# Fitting an antibody Fv to the copper chaperone PCu(A)C

How do you grip a surface made largely of loops, where charged and amide side chains sit among greasy prolines and methionines? A binder must cover the nonpolar patches while finding partners for the polar groups it takes away from water. That is the problem this site on the Shewanella copper chaperone PCu(A)C poses for an antibody Fv.

Target sequence: MIFNLKQLLKPALLLALLNTSGVIAGELMVHDAWVRAMPPNARAVPVYLSVHNGSEKDIALTAIETPMGRIELHQSIQQGEMMKMQRVERIEVAAHTMVKLAPMGYHGMLLDMQAPPAAGEKVALTLHFDNGETARIDAPVIAGQGEMMASGHEHHH

Starting design: VH: EVQLVESGGGLVQPGRSLRLSCTASGFTFSDYNMSWVRQAPGKGLEWVAEINSEKLIPHTEYAESVKGRFTISRDDSKSIVYLQMNSLRTEDTALYYCTRIGYEIVPSLPLNALAMDVWGKGTTVTVSS VL: DIQMTQSPSSVSASVGDRVTITCRASQSVNKSLNWYQQKPGKAPKLLIYAASILQSGVPSRFSGSGSGTDFTLTISSLQPEDFASYFCQQSLGFPLTFGGGTKVEME

The two are predicted to dock like this:
């Protein structure tokens, strides 16, 4: 069957298709990865994604690697009226849960790069977990200001 | 025309606190990352801390020697960057410079060149028993 | 952390001399390297950025070269106003780090 324009994962039918008779205990899924396009003076570039733990065991994301630089894991924490960011060593993903790295929560911070990646480029990411598993995904670089990608919504390929 | 003016230095005993201020003028302060660099008497330059422009995602970075003791912050309504220095040690004795982080896109490399293109005259901090 | 090793620590030179200062990074910084000049009792001034690009207003007798780990600042013909200290600084990653400096003194 020929699906033009990346038609896989269409709306409700694809949700049923993607549910998960193929999601097996012990499987990790990484999806909805993207990198925020930043102005040329940025030394730090946010990295966002979702991790689904379909297994029976709790796991933790311990590192994200890329050829473009160094990624730290961070958490935004509300402190009074202000948001404070702090580095974390791991992000827990309980059995049968999903954790979203998003602007107002956990996120990756890409550092030590020669230049921020431009909108329309892709950034290769390798995620490392405390159980020794890895996951690879290409993250598109998306232009925007502020909290453009804050809400979850369905993506179509 | 473009200026950075530091203030708030002084003589303090070890373990005490000081807050440095750096007042910016002659440019759009909110567009720039700002940093602090220090120079001990007769010594070289040491980067201390940097804070992102208001236009960027909030972010601060610190030299390991000051992490947990110093806090960089900014008040863009006043065009001021601060350095709160707690638990001061004798090795913190230095002339403290405020700097602006200028940038230029160099497409042929590619590289976004970042450099301390504006410096204040500095404010002296002496930590002595 | 990226350590910057600068040499020599001092140079005695005369007006008209060619002066060469080197800077080595402990790991590649590509071209993310800056040079600063500091005259006695003054704040540093940006001289060169991106390893080889002169800041506006810097005389053409100054040049920078290098990429990766090894960098050079050259003054082709030393002038009286060039007696100063010179610092390299990597701007690739945190913590930002300076070389130890080179003092260029009148012979």
């Amino acid at each position: 069957m020929i699906f033009n324009l990346k038609q896989l994962l269409k709306p409700a039918l694809l949700l049923a298709l993607l549910n998960t008779s193929g999601v097996i205990a012990g499987e990790l899924m990484v999806h909805d990865a993207w990198v925020r396009a930043m102005p040329p003076n940025a030394r730090a570039v946010p990295v966002y994604l979702s991790v689904h733990n379909g297994s029976e065991k709790d796991i933790a994301l311990t590192a994200i690697e890329t050829p473009m630089g160094r990624i730290e894991l961070h958490q935004s924490i509300q402190q009074g009226e202000m948001m404070k960011m702090q580095r974390v060593e791991r992000i827990e993903v309980a059995a049968h849960t999903m954790v979203k790295l998003a602007p107002m929560g956990y996120h990756g911070m890409l550092l030590d790069m020669q230049a921020p990646p431009a909108a329309g480029e892709k950034v290769a990411l390798t995620l490392h977990f405390d159980n020794g598993e890895t996951a690879r995904i290409d993250a598109p670089v998306i232009a925007g200001q502020g909290e453009m990608m804050a809400s979850g919504h369905e993506h179509h390929h | 025309e473009v200026q950075l003016v530091e203030s708030g230095g002084g003589l303090v005993q070890p373990g005490r606190s000081l807050r440095l201020s750096c007042t910016a003028s002659g440019f759009t302060f909110s567009d720039y990352n700002m940093s602090w660099v220090r120079q001990a008497p007769g010594k070289g330059l040491e980067w201390v801390a940097e804070i992102n422009s208001e236009k960027l995602i909030p972010h601060t970075e610190y030299a390991e020697s000051v992490k947990g003791r110093f806090t960089i912050s900014r008040d863009d309504s006043k065009s001021i960057v601060y350095l709160q220095m707690n638990s001061l040690r004798t090795e913190d004795t230095a002339l403290y410079y405020c700097t602006r982080i200028g940038y230029e896109i160099v497409p042929s490399l590619p590289l976004n060149a970042l450099a301390m293109d504006v410096w204040g005259k500095g404010t002296t901090v002496t930590v002595s028993s | 952390d990226i350590q910057m090793t600068q040499s020599p620590s001092s140079v005695s030179a005369s007006v008209g001399d060619r002066v060469t200062i080197t800077c080595r990074a402990s790991q590649s910084v590509n071209k993310s390297l800056n040079w600063y000049q500091q005259k006695p009792g003054k704040a540093p001034k940006l001289l060169i950025y991106a390893a080889s690009i002169l800041q506006s207003g810097v005389p053409s007798r100054f040049s920078g070269s290098g990429s990766g780990t090894d960098f050079t600042l050259t003054i082709s013909s030393l002038q009286p106003e060039d007696f100063a200290s010179y610092f390299c600084q990597q701007s690739l990653g945190f913590p930002l780090t300076f070389g130890g400096g080179t003092k260029v003194e009148m012979e």

All structures and binding outcomes here are computer predictions, not measurements. Numbering runs sequentially along the target and each binder chain, VH and VL.

## VL leucine 92 to tyrosine

Problem: VL Leu92, in CDR-L3, rests against target Asp112. Does tyrosine here do anything to binding at all?

Solution: Yes, it weakens predicted binding, so leucine stays. No reliable pose emerges, but the ring may be too bulky.

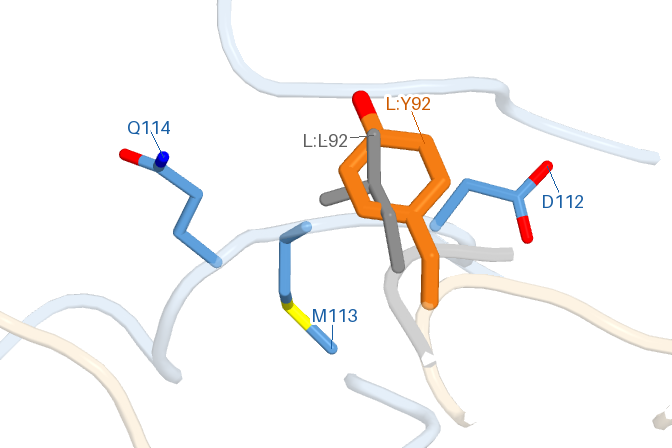
VL leucine 92 to tyrosine, with the old side chain gray, the new one orange, and target Asp112, Met113 and Gln114 blue. Throughout, dashed lines are the polar contacts of just the one model drawn; only those that persist from model to model count as bonds in the text.

## VH tyrosine 103 to asparagine and proline 110 to histidine

Problem: In CDR-H3, VH Tyr103 lies against target Pro40 and Asn41, while VH Pro110 grazes target Gln114. Does this mutant bind less well than the best design so far?

Solution: Yes, it is predicted to bind less well and is dropped. Losing the tyrosine ring may matter, but the pose is uncertain and neither edit is isolated.

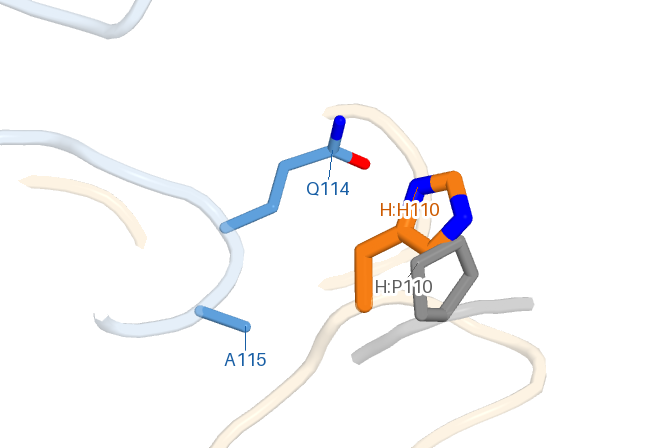
VH proline 110 to histidine, laid onto the earlier pose near target Gln114 and Ala115.

## VH asparagine 112 to lysine

Problem: VH Asn112, in CDR-H3, hydrogen-bonds to the backbones of target Pro40 and Gln114 and touches Pro40, Ala115 and Pro116. You need to at least match the best design so far. Does lysine clear that bar?

Solution: No, its predicted binding falls far short, and asparagine stays. With no dependable pose, one inference is that lysine is too long to bridge the two target loops as asparagine does.

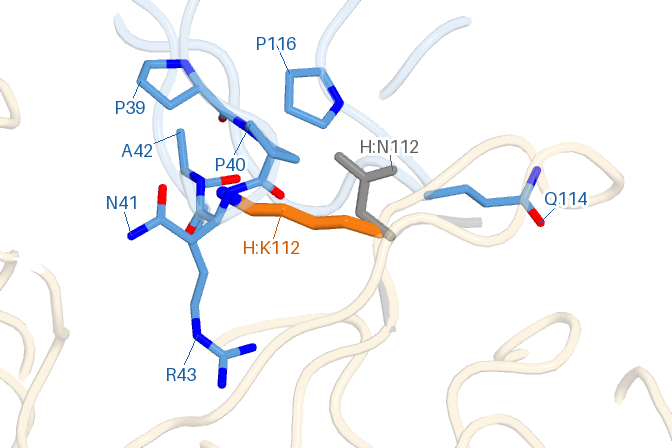
VH asparagine 112 to lysine, laid onto the earlier pose near target Pro40, Gln114 and Pro116.

## VL serine 91 to arginine

Problem: The backbone of VL Ser91, in CDR-L3, hydrogen-bonds to target Arg43. How would arginine here change the interaction?

Solution: It would greatly weaken it, by prediction, so serine stays. The geometry is unresolved, but a second arginine could crowd and repel the target's.

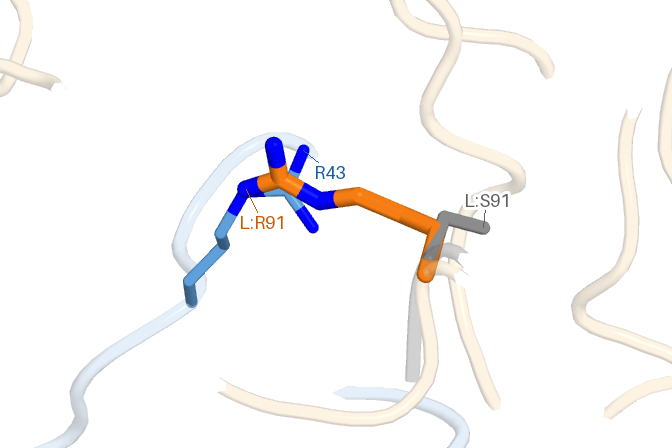
VL serine 91 to arginine, overlaid on the earlier pose beside target Arg43.

## VH tyrosine 103 to lysine and VL asparagine 30 to aspartate

Problem: VH Tyr103 covers target Pro40 and Asn41, and VL Asn30, in CDR-L1, touches and hydrogen-bonds to target Gln114. Do these edits affect binding at all?

Solution: Yes, computed binding weakens sharply, and both are dropped. Lost ring contact or a lost hydrogen-bond donor could be responsible, but there is no trustworthy pose to check.

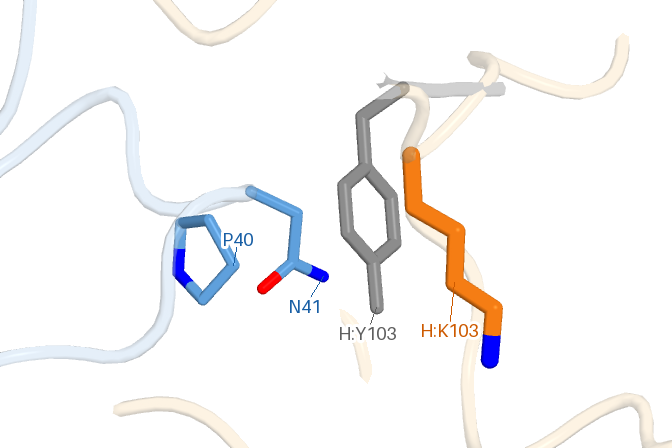
VH tyrosine 103 to lysine, overlaid on the earlier pose beside target Pro40 and Asn41.

## VL phenylalanine 94 to tryptophan and leucine 96 to histidine

Problem: VL Phe94 and Leu96, in CDR-L3, both press against target Arg43. Does this mutant bind less well than the best design so far?

Solution: Yes, far less well in the prediction, so neither edit is kept. The mutant cannot be placed reliably, and either new ring might disturb the fit around the arginine.

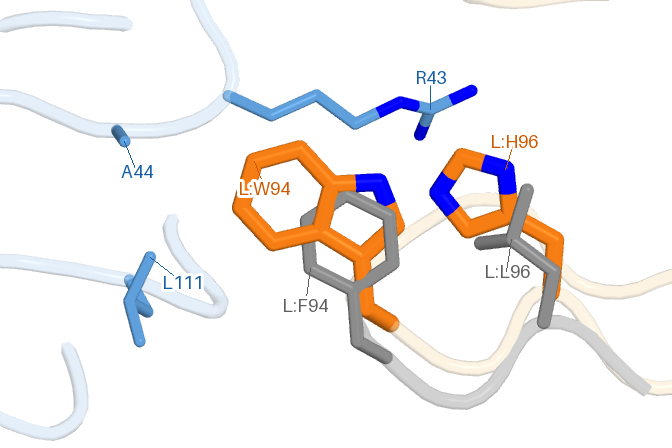
VL phenylalanine 94 to tryptophan and leucine 96 to histidine, laid onto the earlier pose near target Arg43, Ala44 and Leu111.

## VH tyrosine 103 to alanine

Problem: This edit alone removes the ring that meets target Pro40 and Asn41. Does the mutant at least equal the best design so far?

Solution: No, its expected binding falls far short, and tyrosine stays. The pose is uncertain, but aromatic rings stack well on proline, and a methyl group probably cannot replace that surface.

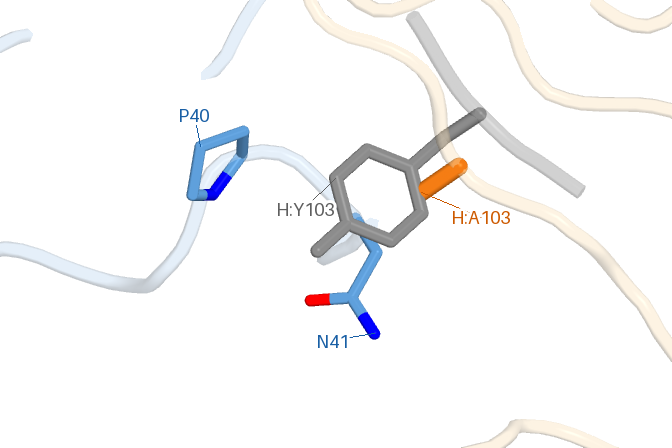
VH tyrosine 103 to alanine, with target Pro40 and Asn41.

## VH asparagine 112 to leucine

Problem: The side chain of VH Asn112 hydrogen-bonds to the backbone of target Pro40. How would leucine, similar in size but nonpolar, change the interaction?

Solution: It would weaken the modelled interaction, so asparagine stays. No clear pose results, but leucine, like lysine, lacks the short amide that seems to suit this spot.

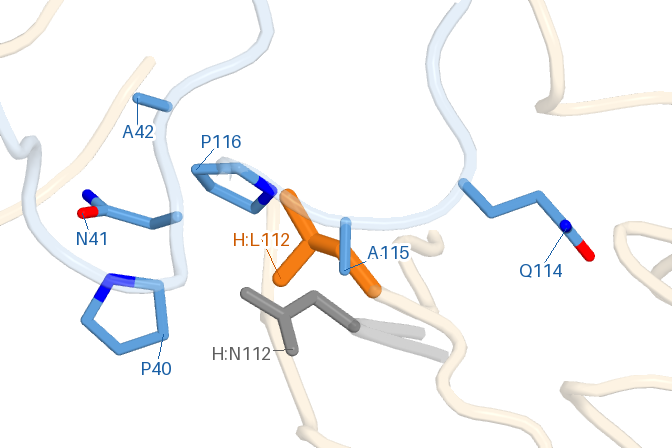
VH asparagine 112 to leucine, overlaid on the earlier pose near target Pro40, Gln114 and Pro116.

## VH glutamate 50 to aspartate

Problem: VH Glu50, in CDR-H2, lies against target Arg43 and forms a salt bridge with it. Does shortening it by one carbon do anything to binding?

Solution: Yes, predicted binding becomes much weaker, and glutamate stays. The charge is unchanged, so reach is the likely issue, though no firm pose confirms it.

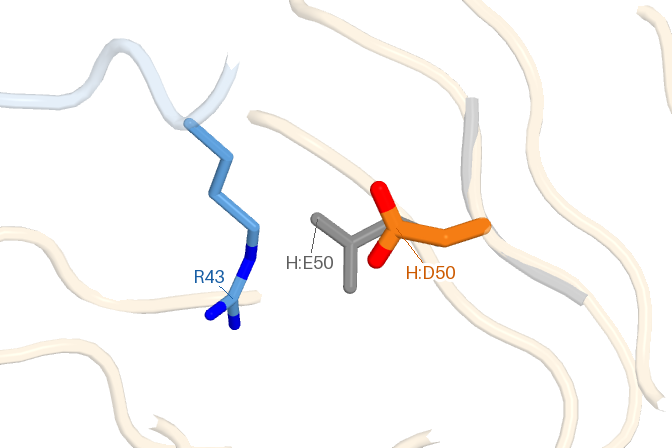
VH glutamate 50 to aspartate, laid onto the earlier pose beside target Arg43.

## VL glycine 93 to serine

Problem: VL Gly93, in CDR-L3, only brushes target Asp112. Does the serine mutant bind less well than the best design so far?

Solution: No, it is predicted to bind better, and the edit is carried forward. VL Ser93 hydrogen-bonds to target Asp112. Giving that carboxylate a hydroxyl partner apparently outweighs a lost contact between VH His59 and target Ala44.

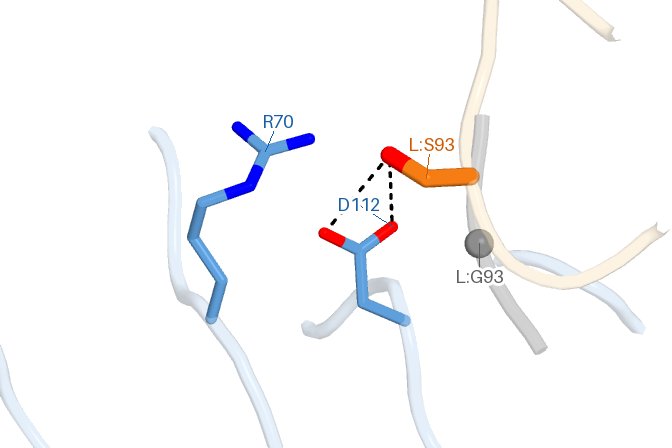
VL glycine 93 to serine, with target Arg70 and Asp112.

## VL leucine 92 to isoleucine and leucine 96 to phenylalanine

Problem: VL Leu92 meets target Asp112, and VL Leu96 meets target Arg43. The best design so far, now with VL Ser93, sets the bar. Does this mutant clear it?

Solution: No, computed binding falls far short, and both edits are dropped. No convincing pose explains why, though altered branching or added bulk could spoil the fit.

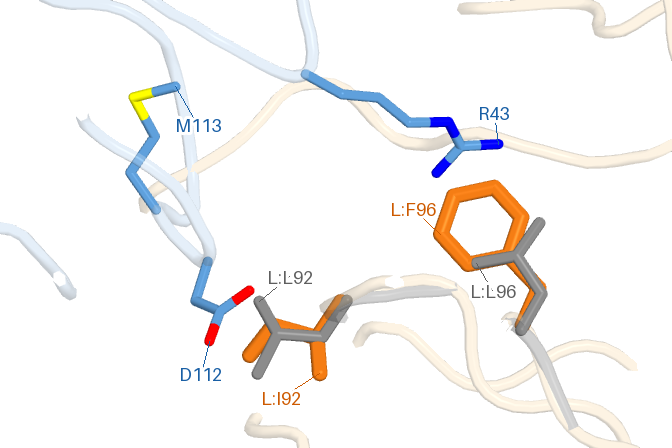
VL leucine 92 to isoleucine and leucine 96 to phenylalanine, overlaid on the earlier pose near target Arg43, Asp112 and Met113.

## VL asparagine 30 to arginine and serine 91 to arginine

Problem: VL Asn30 hydrogen-bonds to target Gln114, and VL Ser91 now bonds to target Arg43 through both backbone and side chain. How would two arginines change the interaction?

Solution: They would be expected to weaken it greatly, and neither is kept. The pose is unresolved. The edit at VL 91 is very costly alone, so this says little about VL 30.

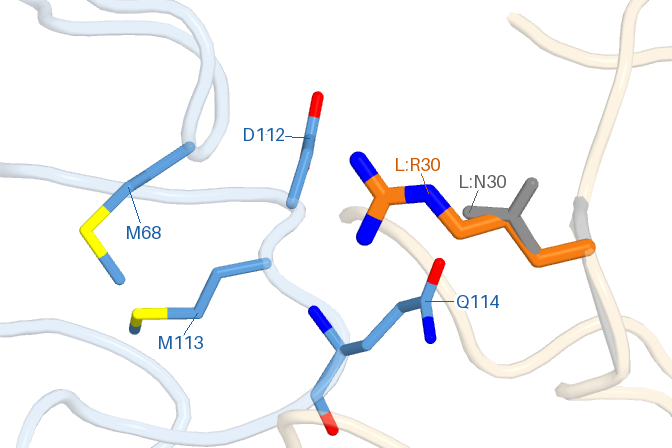
VL asparagine 30 to arginine, laid onto the earlier pose near target Met68, Asp112 and Gln114.

## VH proline 110 to lysine and VL leucine 96 to aspartate

Problem: The backbone of VH Pro110 now hydrogen-bonds to target Gln114, and VL Leu96 sits against target Arg43. Do these edits do anything to binding?

Solution: Yes, they strengthen predicted binding, and both are carried forward. VH Lys110 keeps the backbone bond, while VL Asp96 adds a salt bridge to target Arg43. That arginine keeps its bridge to VH Glu50 but loses its close packing there, along with its bond to the VL Ser91 side chain. VH His59 regains target Ala44. The new charge pair is a plausible cause, but either edit could contribute.

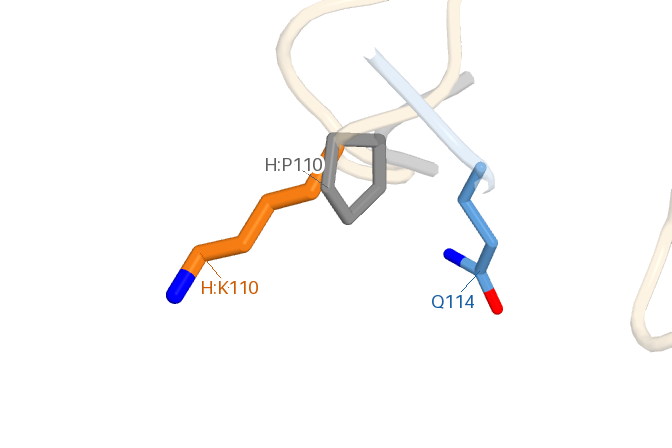
VH proline 110 to lysine, with target Gln114.

## VH tyrosine 103 to arginine

Problem: VH Tyr103 still lies over target Pro40 and Asn41. Does the arginine mutant bind less well than the best design so far?

Solution: Yes, less well as modelled, so tyrosine stays. VH Arg103 only skims target Asn41, and VH Asn112 loses target Pro116. New contacts from VH Leu109 and VL Leu92 to target Gln114 apparently cannot make up for the missing ring.

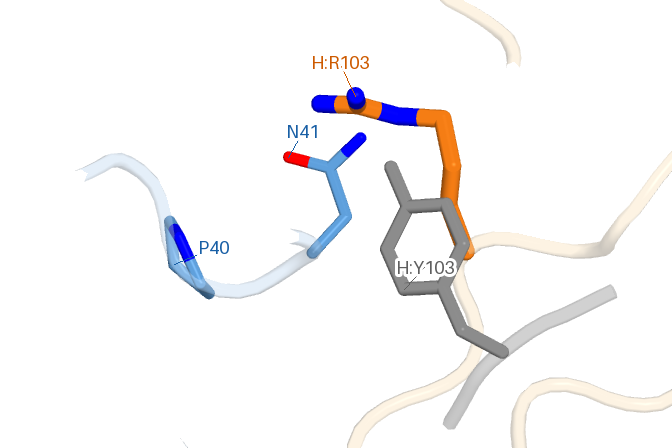
VH tyrosine 103 to arginine, with target Pro40 and Asn41.

## VH leucine 56 to aspartate

Problem: VH Leu56, in CDR-H2, nestles against target Met38, Pro39, Asn41 and Ala42. You need a binder at least as good as the best design so far. Does aspartate clear that bar?

Solution: Yes, it is predicted to surpass it, and the edit is kept. VH Asp56 makes only glancing contact with target Arg36, and VH Asn33 gains a hydrogen bond to the backbone of target Asn41. Packing is also lost between VH Ile57 and target Met109, and between VH Asn112 and target Pro40. The new bond or attraction to the arginine may help, but the contacts do not fully explain the gain.

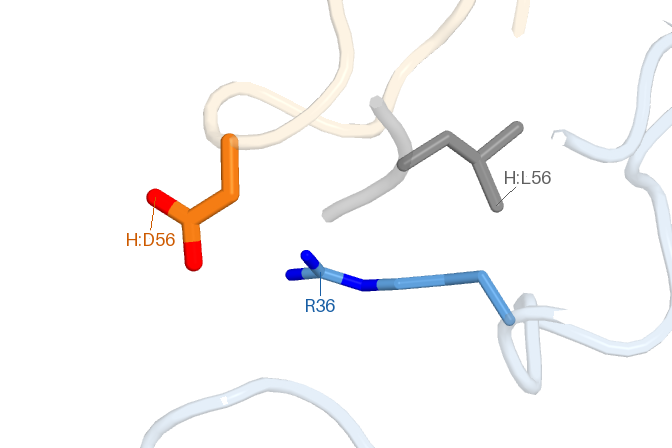
VH leucine 56 to aspartate near target Arg36, with the old binder laid onto the new pose.

## VL aspartate 96 to tyrosine

Problem: VL Asp96 forms a salt bridge with target Arg43. How would tyrosine change the interaction?

Solution: It would weaken predicted binding, so aspartate stays. VL Tyr96 leans on target Arg43, and VH Glu50 regains its packing there, but the VL salt bridge is gone. This single edit suggests that charge serves this position better than bulk.

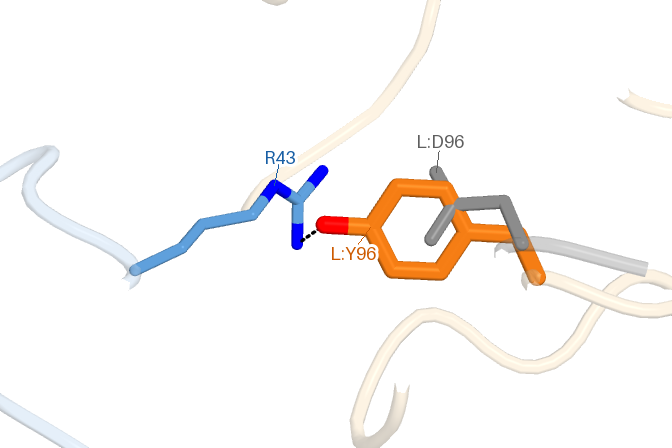
VL aspartate 96 to tyrosine, with target Arg43.

## The best design and what the predictions favor

The best design overall combines VL glycine 93 to serine, VL leucine 96 to aspartate, VH proline 110 to lysine and VH leucine 56 to aspartate. It is predicted to bind far better than the start, with a confidently modelled interface.

Final design: VH: EVQLVESGGGLVQPGRSLRLSCTASGFTFSDYNMSWVRQAPGKGLEWVAEINSEKDIPHTEYAESVKGRFTISRDDSKSIVYLQMNSLRTEDTALYYCTRIGYEIVPSLKLNALAMDVWGKGTTVTVSS VL: DIQMTQSPSSVSASVGDRVTITCRASQSVNKSLNWYQQKPGKAPKLLIYAASILQSGVPSRFSGSGSGTDFTLTISSLQPEDFASYFCQQSLSFPDTFGGGTKVEME

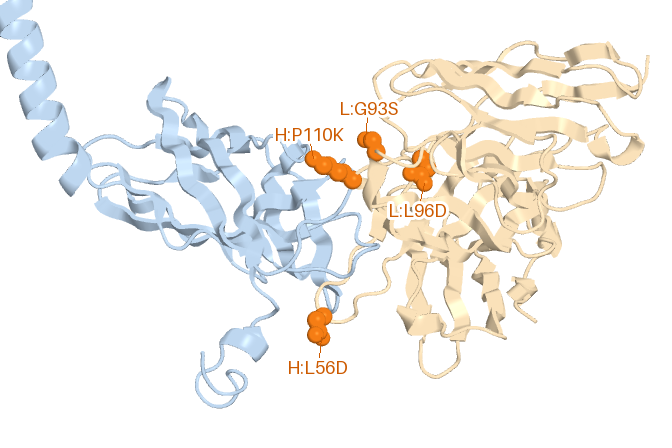
The whole final complex, with the target pale blue, the binder pale orange, and side chains that differ from the start as orange spheres.

Around target Arg43, the predictions favor acids from both chains: glutamate, with its longer reach, at VH 50 and aspartate at VL 96, alongside VL Phe94 and a small serine at VL 91. At target Pro40 and Asn41, they favor the aromatic ring of VH Tyr103 and the short amide of VH Asn112, which also links to the target's Gln114 loop. Beside target Asp112, they favor leucine at VL 92 and a small hydrogen-bond donor at VL 93. Near target Arg36, aspartate is preferred to leucine at VH 56. VL Asn30 and the backbone of VH Lys110 bond to target Gln114, though neither position is tested alone.

The predictions argue against arginine at VL 91, a shorter acid at VH 50, tyrosine at VL 92 or 96, and giving up the ring at VH 103 or the amide at VH 112.